Designing a minibinder for an HTH merR-type protein

A phenylalanine, held between both helices of the starting minibinder, is the landmark of this site on the HTH merR-type domain-containing protein from Pseudomonadota. It lies along a leucine-rich helical face, which leads back to a short loop flanked by acidic residues.

Target sequence: MTKQQFLTNAGVEVQTLEFWIEQQWLIPEQTATDMNFSDTDVARAHLIRDLKGDLGVNDEGIDVILHLVDQLHGLRRAFEQLQDDLQRPPSR

Starting binder sequence: SRRRLRRYERRLKRRFLRRYRRDRRGIRRNLRRKGSAIADNLRRAEDAPGEEAEKLLRSAADNAKVLTFVKEEVEEFDKRVEKTVSKID

The two are predicted to dock like this:
Amino acid sequence: MTKQQFLTNAGVEVQTLEFWIEQQWLIPEQTATDMNFSDTDVARAHLIRDLKGDLGVNDEGIDVILHLVDQLHGLRRAFEQLQDDLQRPPSR
Amino acid sequence: SRRRLRRYERRLKRRFLRRYRRDRRGIRRNLRRKGSAIADNLRRAEDAPGEEAEKLLRSAADNAKVLTFVKEEVEEFDKRVEKTVSKID
Repeated sequence: MTKQQFLTNAGVEVQTLEFWIEQQWLIPEQTATDMNFSDTDVARAHLIRDLKGDLGVNDEGIDVILHLVDQLHGLRRAFEQLQDDLQRPPSR
Repeated sequence: SRRRLRRYERRLKRRFLRRYRRDRRGIRRNLRRKGSAIADNLRRAEDAPGEEAEKLLRSAADNAKVLTFVKEEVEEFDKRVEKTVSKID
């Protein structure tokens, strides 16, 4: 999705998005001409907003938690692959 | 055959658990470091002048929020892993 579509879907102002990209809290896919955002980027933006709004976490804490969340997401993907492989055993 | 399927599933389980244990150790280490920082800030706040004590207590509170959030997410994930893995011999 485009930058404008992302700002609308995530409920984020452009200056806030620019700050988050500068902090590397969001890393949208960038081509030579465009910046593209995914549903994962929207979910990550919602997480950042929840941490600041609901839990009152400061910027330093957000950086730490996003690093830990990324580690956990890697494990979750491996677990999902295990679950899929268990449901789809190899053909004979 | 059911015997071939069980061997396949055990191989999948072992491969996943090797990665899970490795990565989980890293997460545990990071959580322990954050917890130690909280405890250190609380100890230092006991002997600090008012303004410094306030900064230390605020830092401890912020880190405690981070620690609680991550611990809850990790515990839920551990439960899902145990549920799935316990079904495999």

All structures here are computational predictions, and the outcomes come from scoring their interfaces, not from measurement. Each mutant is made from, and compared with, the working design, meaning the best so far. Edits are always to the binder.

1. Q: What do K34L and A37L do in helix 1, where K34 rests on target V64 and A37 has no steady partner? A: The pair is computed to be favorable and enters the working design. L37 packs against target E60, L34 grazes target V64 and I65, and binder I27, L31 and R33 gain contacts, while helix 2 loses some. The leucines may seat helix 1 better on this largely nonpolar face, though neither can be credited alone.

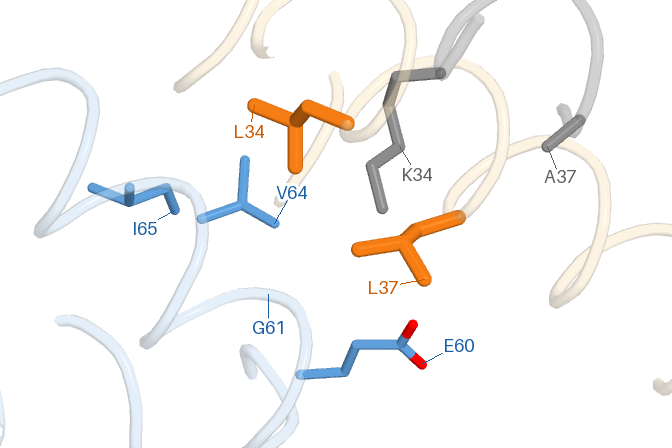
K34L and A37L near target E60, G61, V64 and I65, with old side chains gray, new ones orange and target residues blue. Here and below, any dashes link polar atoms that lie close in one sampled model; the description keeps to bonds found in a majority of the models.

2. Q: Binder L34 grazes target V64 and I65, and D62 in helix 2 lies against target L55. What follows from L34F with D62I? A: The mutant scores level with the working design, which stays. F34 covers target G61, V64 and I65, and I62 keeps the contact with target L55. Fuller packing brings no evident gain in this pairing.

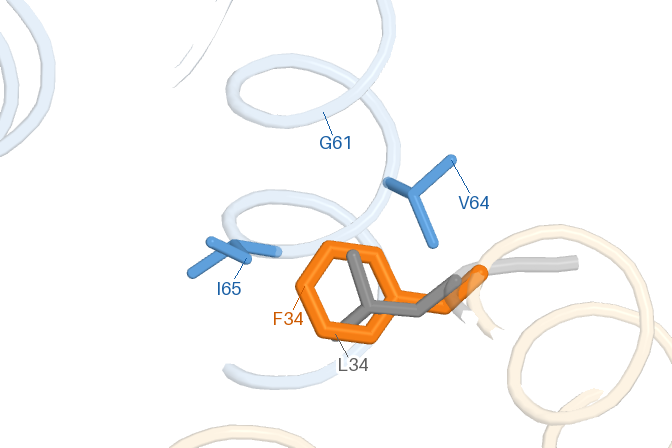
L34F beside target G61, V64 and I65.

3. Q: How do L37I and R80E fare, given that L37 meets target E60, and R80 in helix 2 touches target F79 near the like charge of target R76? A: Predicted binding is about the same, and neither edit is kept. Both new residues retain the packing partners. The positive charges no longer meet, which suggests that their repulsion costs little.

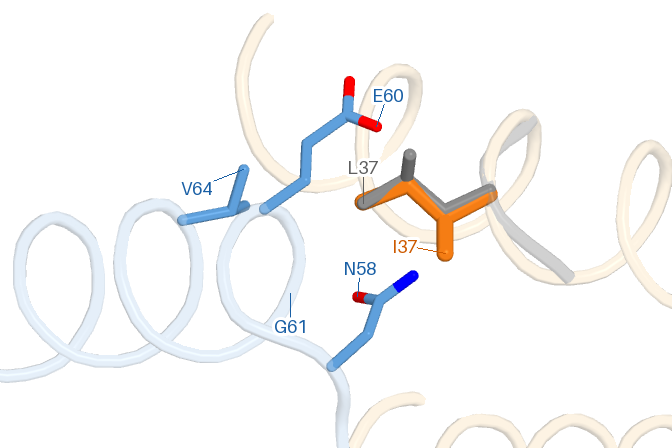
L37I among target N58, E60, G61 and V64.

4. Q: What happens when D62G removes the side chain that lies against target L55? A: This mutant is expected to be a far stronger binder and becomes the working design. G62 only brushes target L55 and V57. Glycine probably relieves crowding beside the target's loop, and it also removes a negative charge near target D54. Since uncharged isoleucine brings no gain in mutant 2, small size seems to matter.

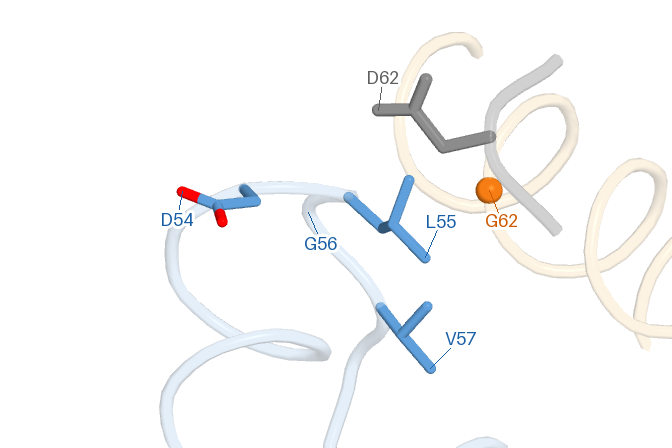
D62G beside target D54, L55, G56 and V57.

5. Q: In helix 1, F16 contacts target A78, F79 and L82, while Y20 contacts target L75. What comes of F16A with Y20R? A: The pair is computed to be neutral and is set aside. A16 reaches only target L82, R20 has no steady partner, and binder E73 loses its salt bridge to target R76. New contacts from binder Y8, G26 and I27 may offset the losses.

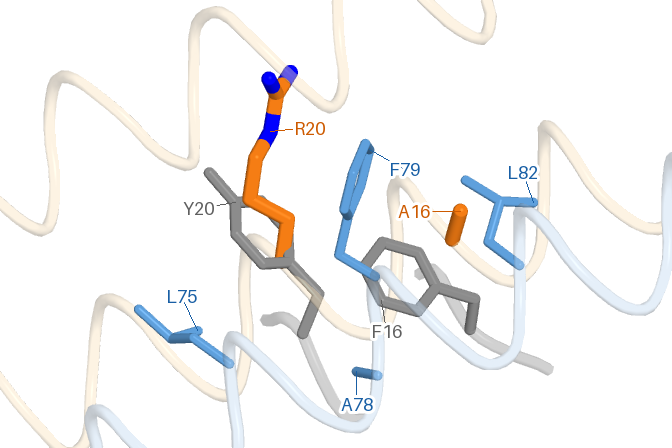
F16A and Y20R with target L75, A78, F79 and L82.

6. Q: Does G26R matter at a helix 1 position that only skims target Q71? A: The score hardly moves, so glycine stays. Despite its length, arginine makes the same faint contact, perhaps because it points mostly into solvent.

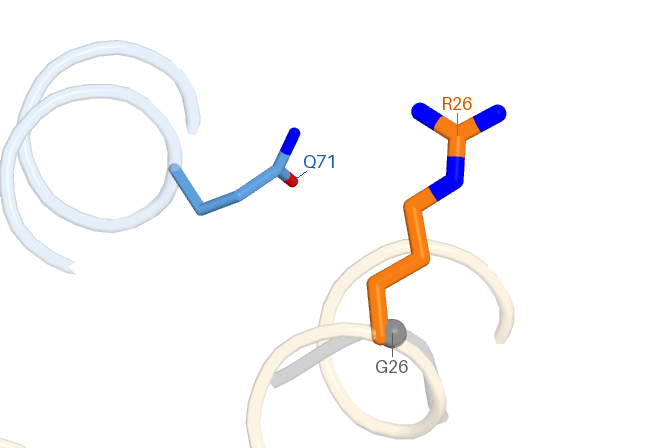
G26R near target Q71.

7. Q: In helix 2, G62 brushes target L55 and V57, and V81 rests on target F79. What is the effect of G62E with V81I? A: The mutant scores far below the working design and is dropped. I81 still meets target F79, but E62 places a negative charge close to target D54. Repulsion and renewed bulk at position 62 are the likely causes, although the two edits are not separated.

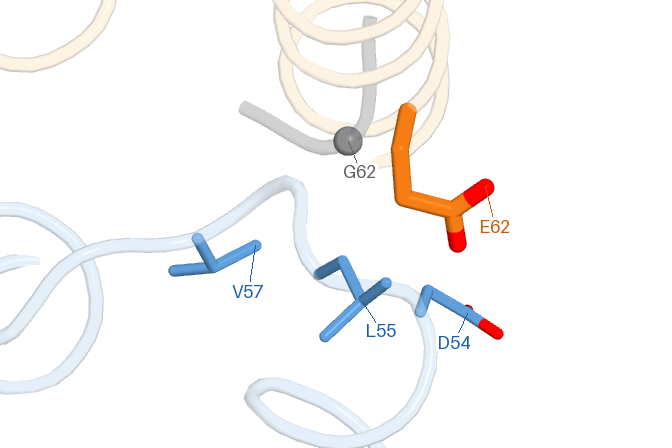
G62E with target D54, L55 and V57.

8. Q: What about D23Y with N63S, where D23 in helix 1 touches target L75 and N63 in helix 2 skims target V57, G61 and I65? A: The mutant is expected to be a stronger binder, and both edits are carried forward. Y23 spreads over target Q71, G74 and L75, S63 grazes only target V57, and binder R44 gains a salt bridge to target E60. A ring plausibly suits the flat patch at the target's glycine better than a carboxylate does, but the smaller serine may also contribute.

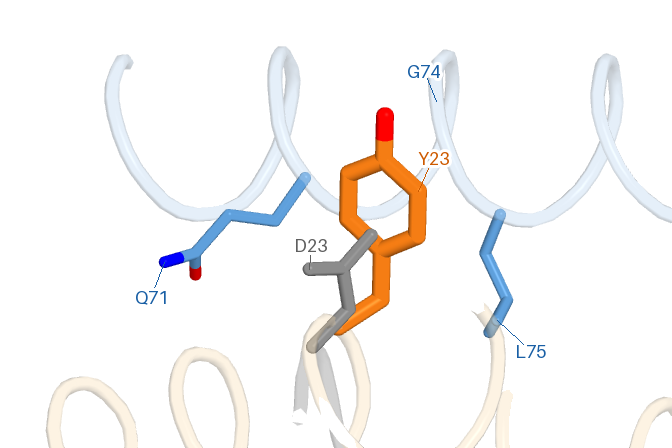
D23Y beside target Q71, G74 and L75.

9. Q: R24 in helix 1 makes glancing contact with target L75. How does R24H compare? A: It scores on a par with the working design and is not adopted. H24 has no consistent partner, suggesting that this position lies at the margin of the interface.

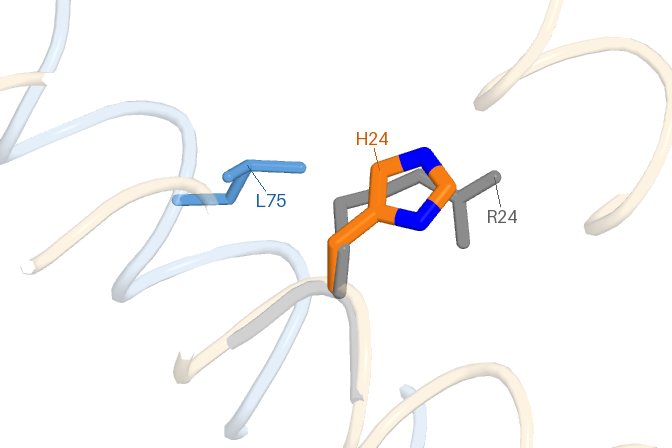
R24H near target L75.

10. Q: Binder Y8, early in helix 1, lies on target P90, and binder V85, late in helix 2, just reaches target L82. What do Y8R and V85L change? A: Expected binding is much the same, so both are left behind. R8 keeps the proline contact and hydrogen-bonds to the backbone of target D85 and R88, while L85 remains peripheral. Such bonds near the target's tail may gain little over bonds to water.

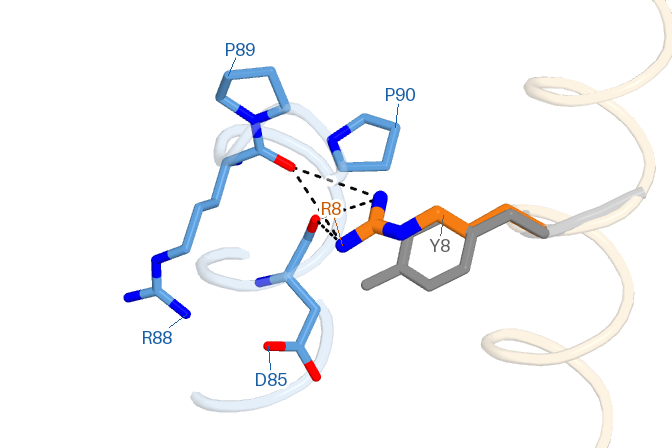
Y8R with target D85, R88, P89 and P90.

11. Q: What does V66W do in helix 2, where the valine sits against target I65? A: The edit is computed to be neutral, and valine remains. Tryptophan reaches target L47, L51 and V69 as well as I65. There is apparently room for a large ring, but the contacts do not explain why filling it brings no gain.

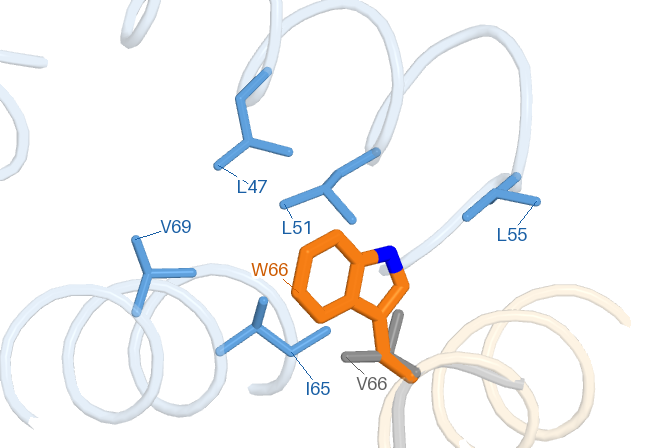
V66W among target L47, L51, L55, I65 and V69.

12. Q: N30 in helix 1 touches target L68 and hydrogen-bonds to target Q71. How does N30L fare? A: It scores about even, leaving the working design as it is. Leucine gives up the hydrogen bond and lies against target H67, L68 and Q71. Added nonpolar contact may roughly repay the lost bond.

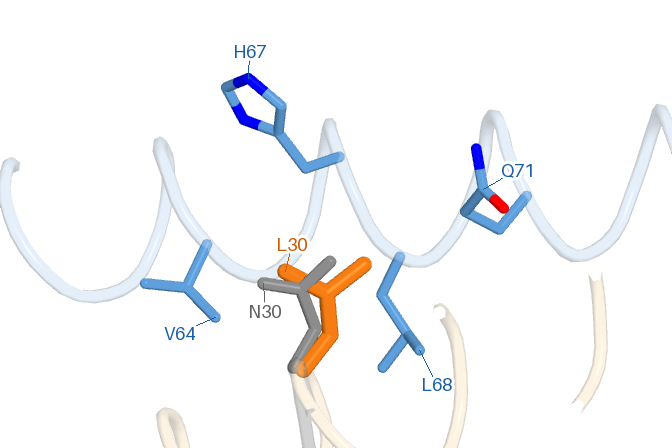
N30L with target V64, H67, L68 and Q71.

13. Q: What follows from G26Y with S59A, when G26 skims target Q71, and S59 in helix 2 touches target V57 and hydrogen-bonds to the backbone and side chain of target N58? A: No clear change in binding is predicted, and neither edit stays. Y26 settles against target Q71, while A59 touches target N58 without the hydrogen bonds. A gain and a loss may cancel, or both may be small.

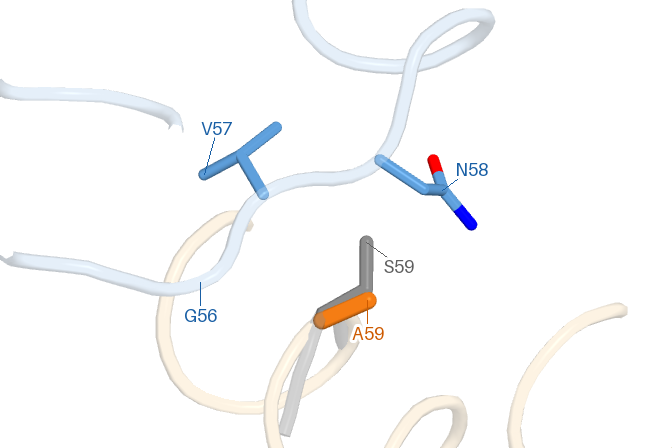
S59A beside target G56, V57 and N58.

14. Q: R33 in helix 1 rests on target V64, and F77 in helix 2 on target L75, R76 and F79. What do R33Y and F77Y do together? A: They score much like the working design and are not retained. Y33 keeps the valine contact, while Y77 holds target R76 and F79 but loses L75. Binder I27 picks up target L72 and L75, possibly compensating.

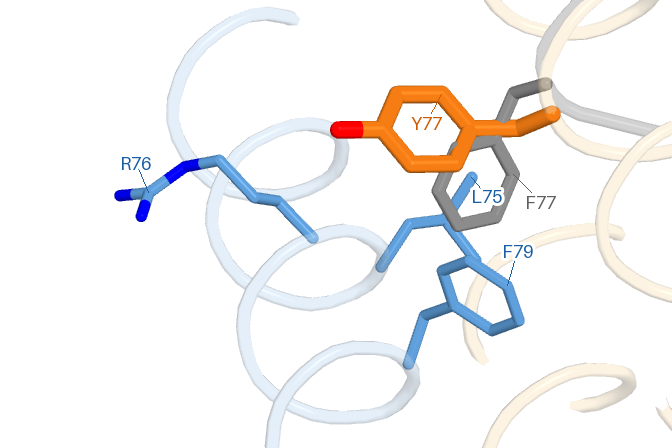
F77Y with target L75, R76 and F79.

15. Q: What if F77Y, at that same patch, is paired with L12E in helix 1, where L12 contacts target D85 and L86? A: This pair is also computed to be neutral and is passed over. Y77 again loses target L75, and E12 trades its packing for a like charge near target D85. Repulsion may be mild here because this end of the site is more open to water.

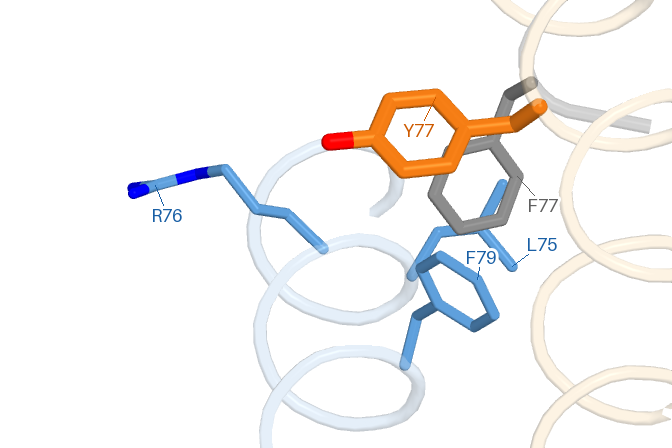
F77Y in this mutant, beside target L75, R76 and F79.

16. Q: V70 in helix 2 leans on target L72. What is the effect of V70A? A: The mutant is expected to bind about as well, and valine is kept. Alanine only grazes target L68, but binder I27 now contacts target L72, which may cover the loss.

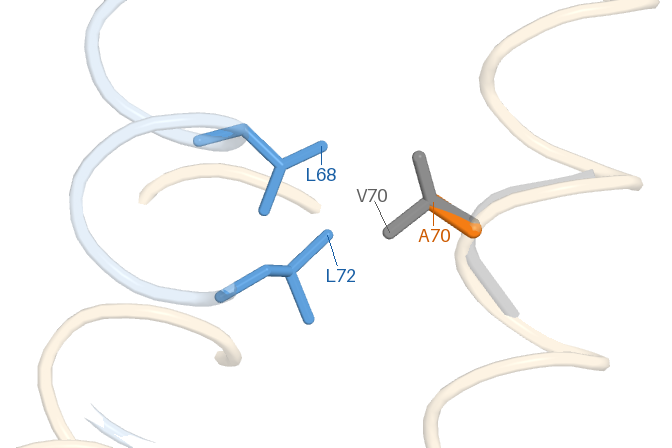
V70A near target L68 and L72.

17. Q: In helix 2, R58 hydrogen-bonds to the backbone of target G53 and lies on target G56, while E73 now has no steady partner. What comes of R58H with E73S? A: The score is essentially unchanged, and the working design stands. H58 loses the hydrogen bond but packs against target L55 and G56, plausibly an even trade. S73 stays unengaged.

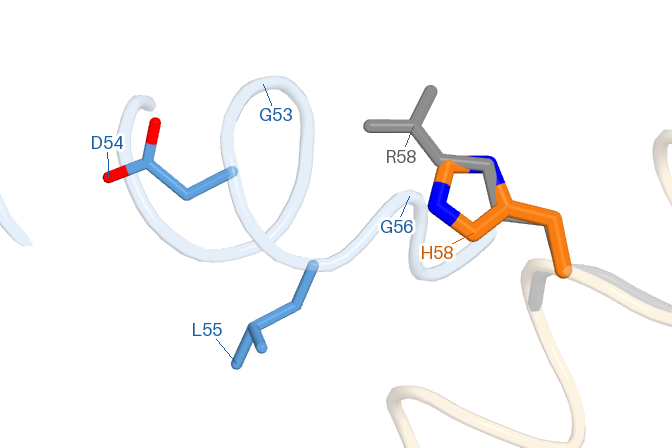
R58H beside target G53, D54, L55 and G56.

The best design overall is mutant 8, which carries D23Y, K34L, A37L, D62G and N63S. It scores far above the start, and its interface is predicted with confidence.

Final binder sequence: SRRRLRRYERRLKRRFLRRYRRYRRGIRRNLRRLGSLIADNLRRAEDAPGEEAEKLLRSAAGSAKVLTFVKEEVEEFDKRVEKTVSKID

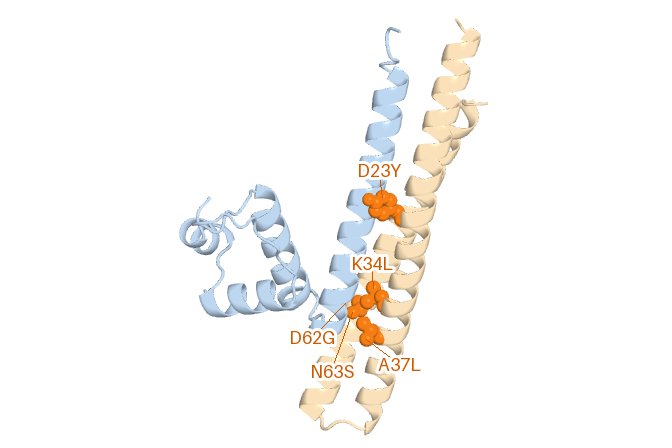
The final complex, with the target pale blue, the binder pale orange and side chains that differ from the start shown as orange spheres.

The predictions favor a long, mostly nonpolar binder face along the target's helix. Binder F16, F77, R80, V81 and T84 surround target F79, while I27, L31, V66 and V70 cover the stretch containing target I65, L68 and L72. Several of these positions tolerate substitution, and extra bulk or hydrogen bonds do not by themselves raise the score.

Along helix 1, the favored set is leucine at 34 and 37, facing target E60, V64 and I65, and tyrosine at 23 over target Q71, G74 and L75. The leucines are supported as a pair, and the tyrosine together with serine at 63.

The clearest predicted preference is for glycine at binder position 62, beside target L55 and V57. The thing to avoid there is a sizeable side chain, above all an acidic one that can reach toward target D54.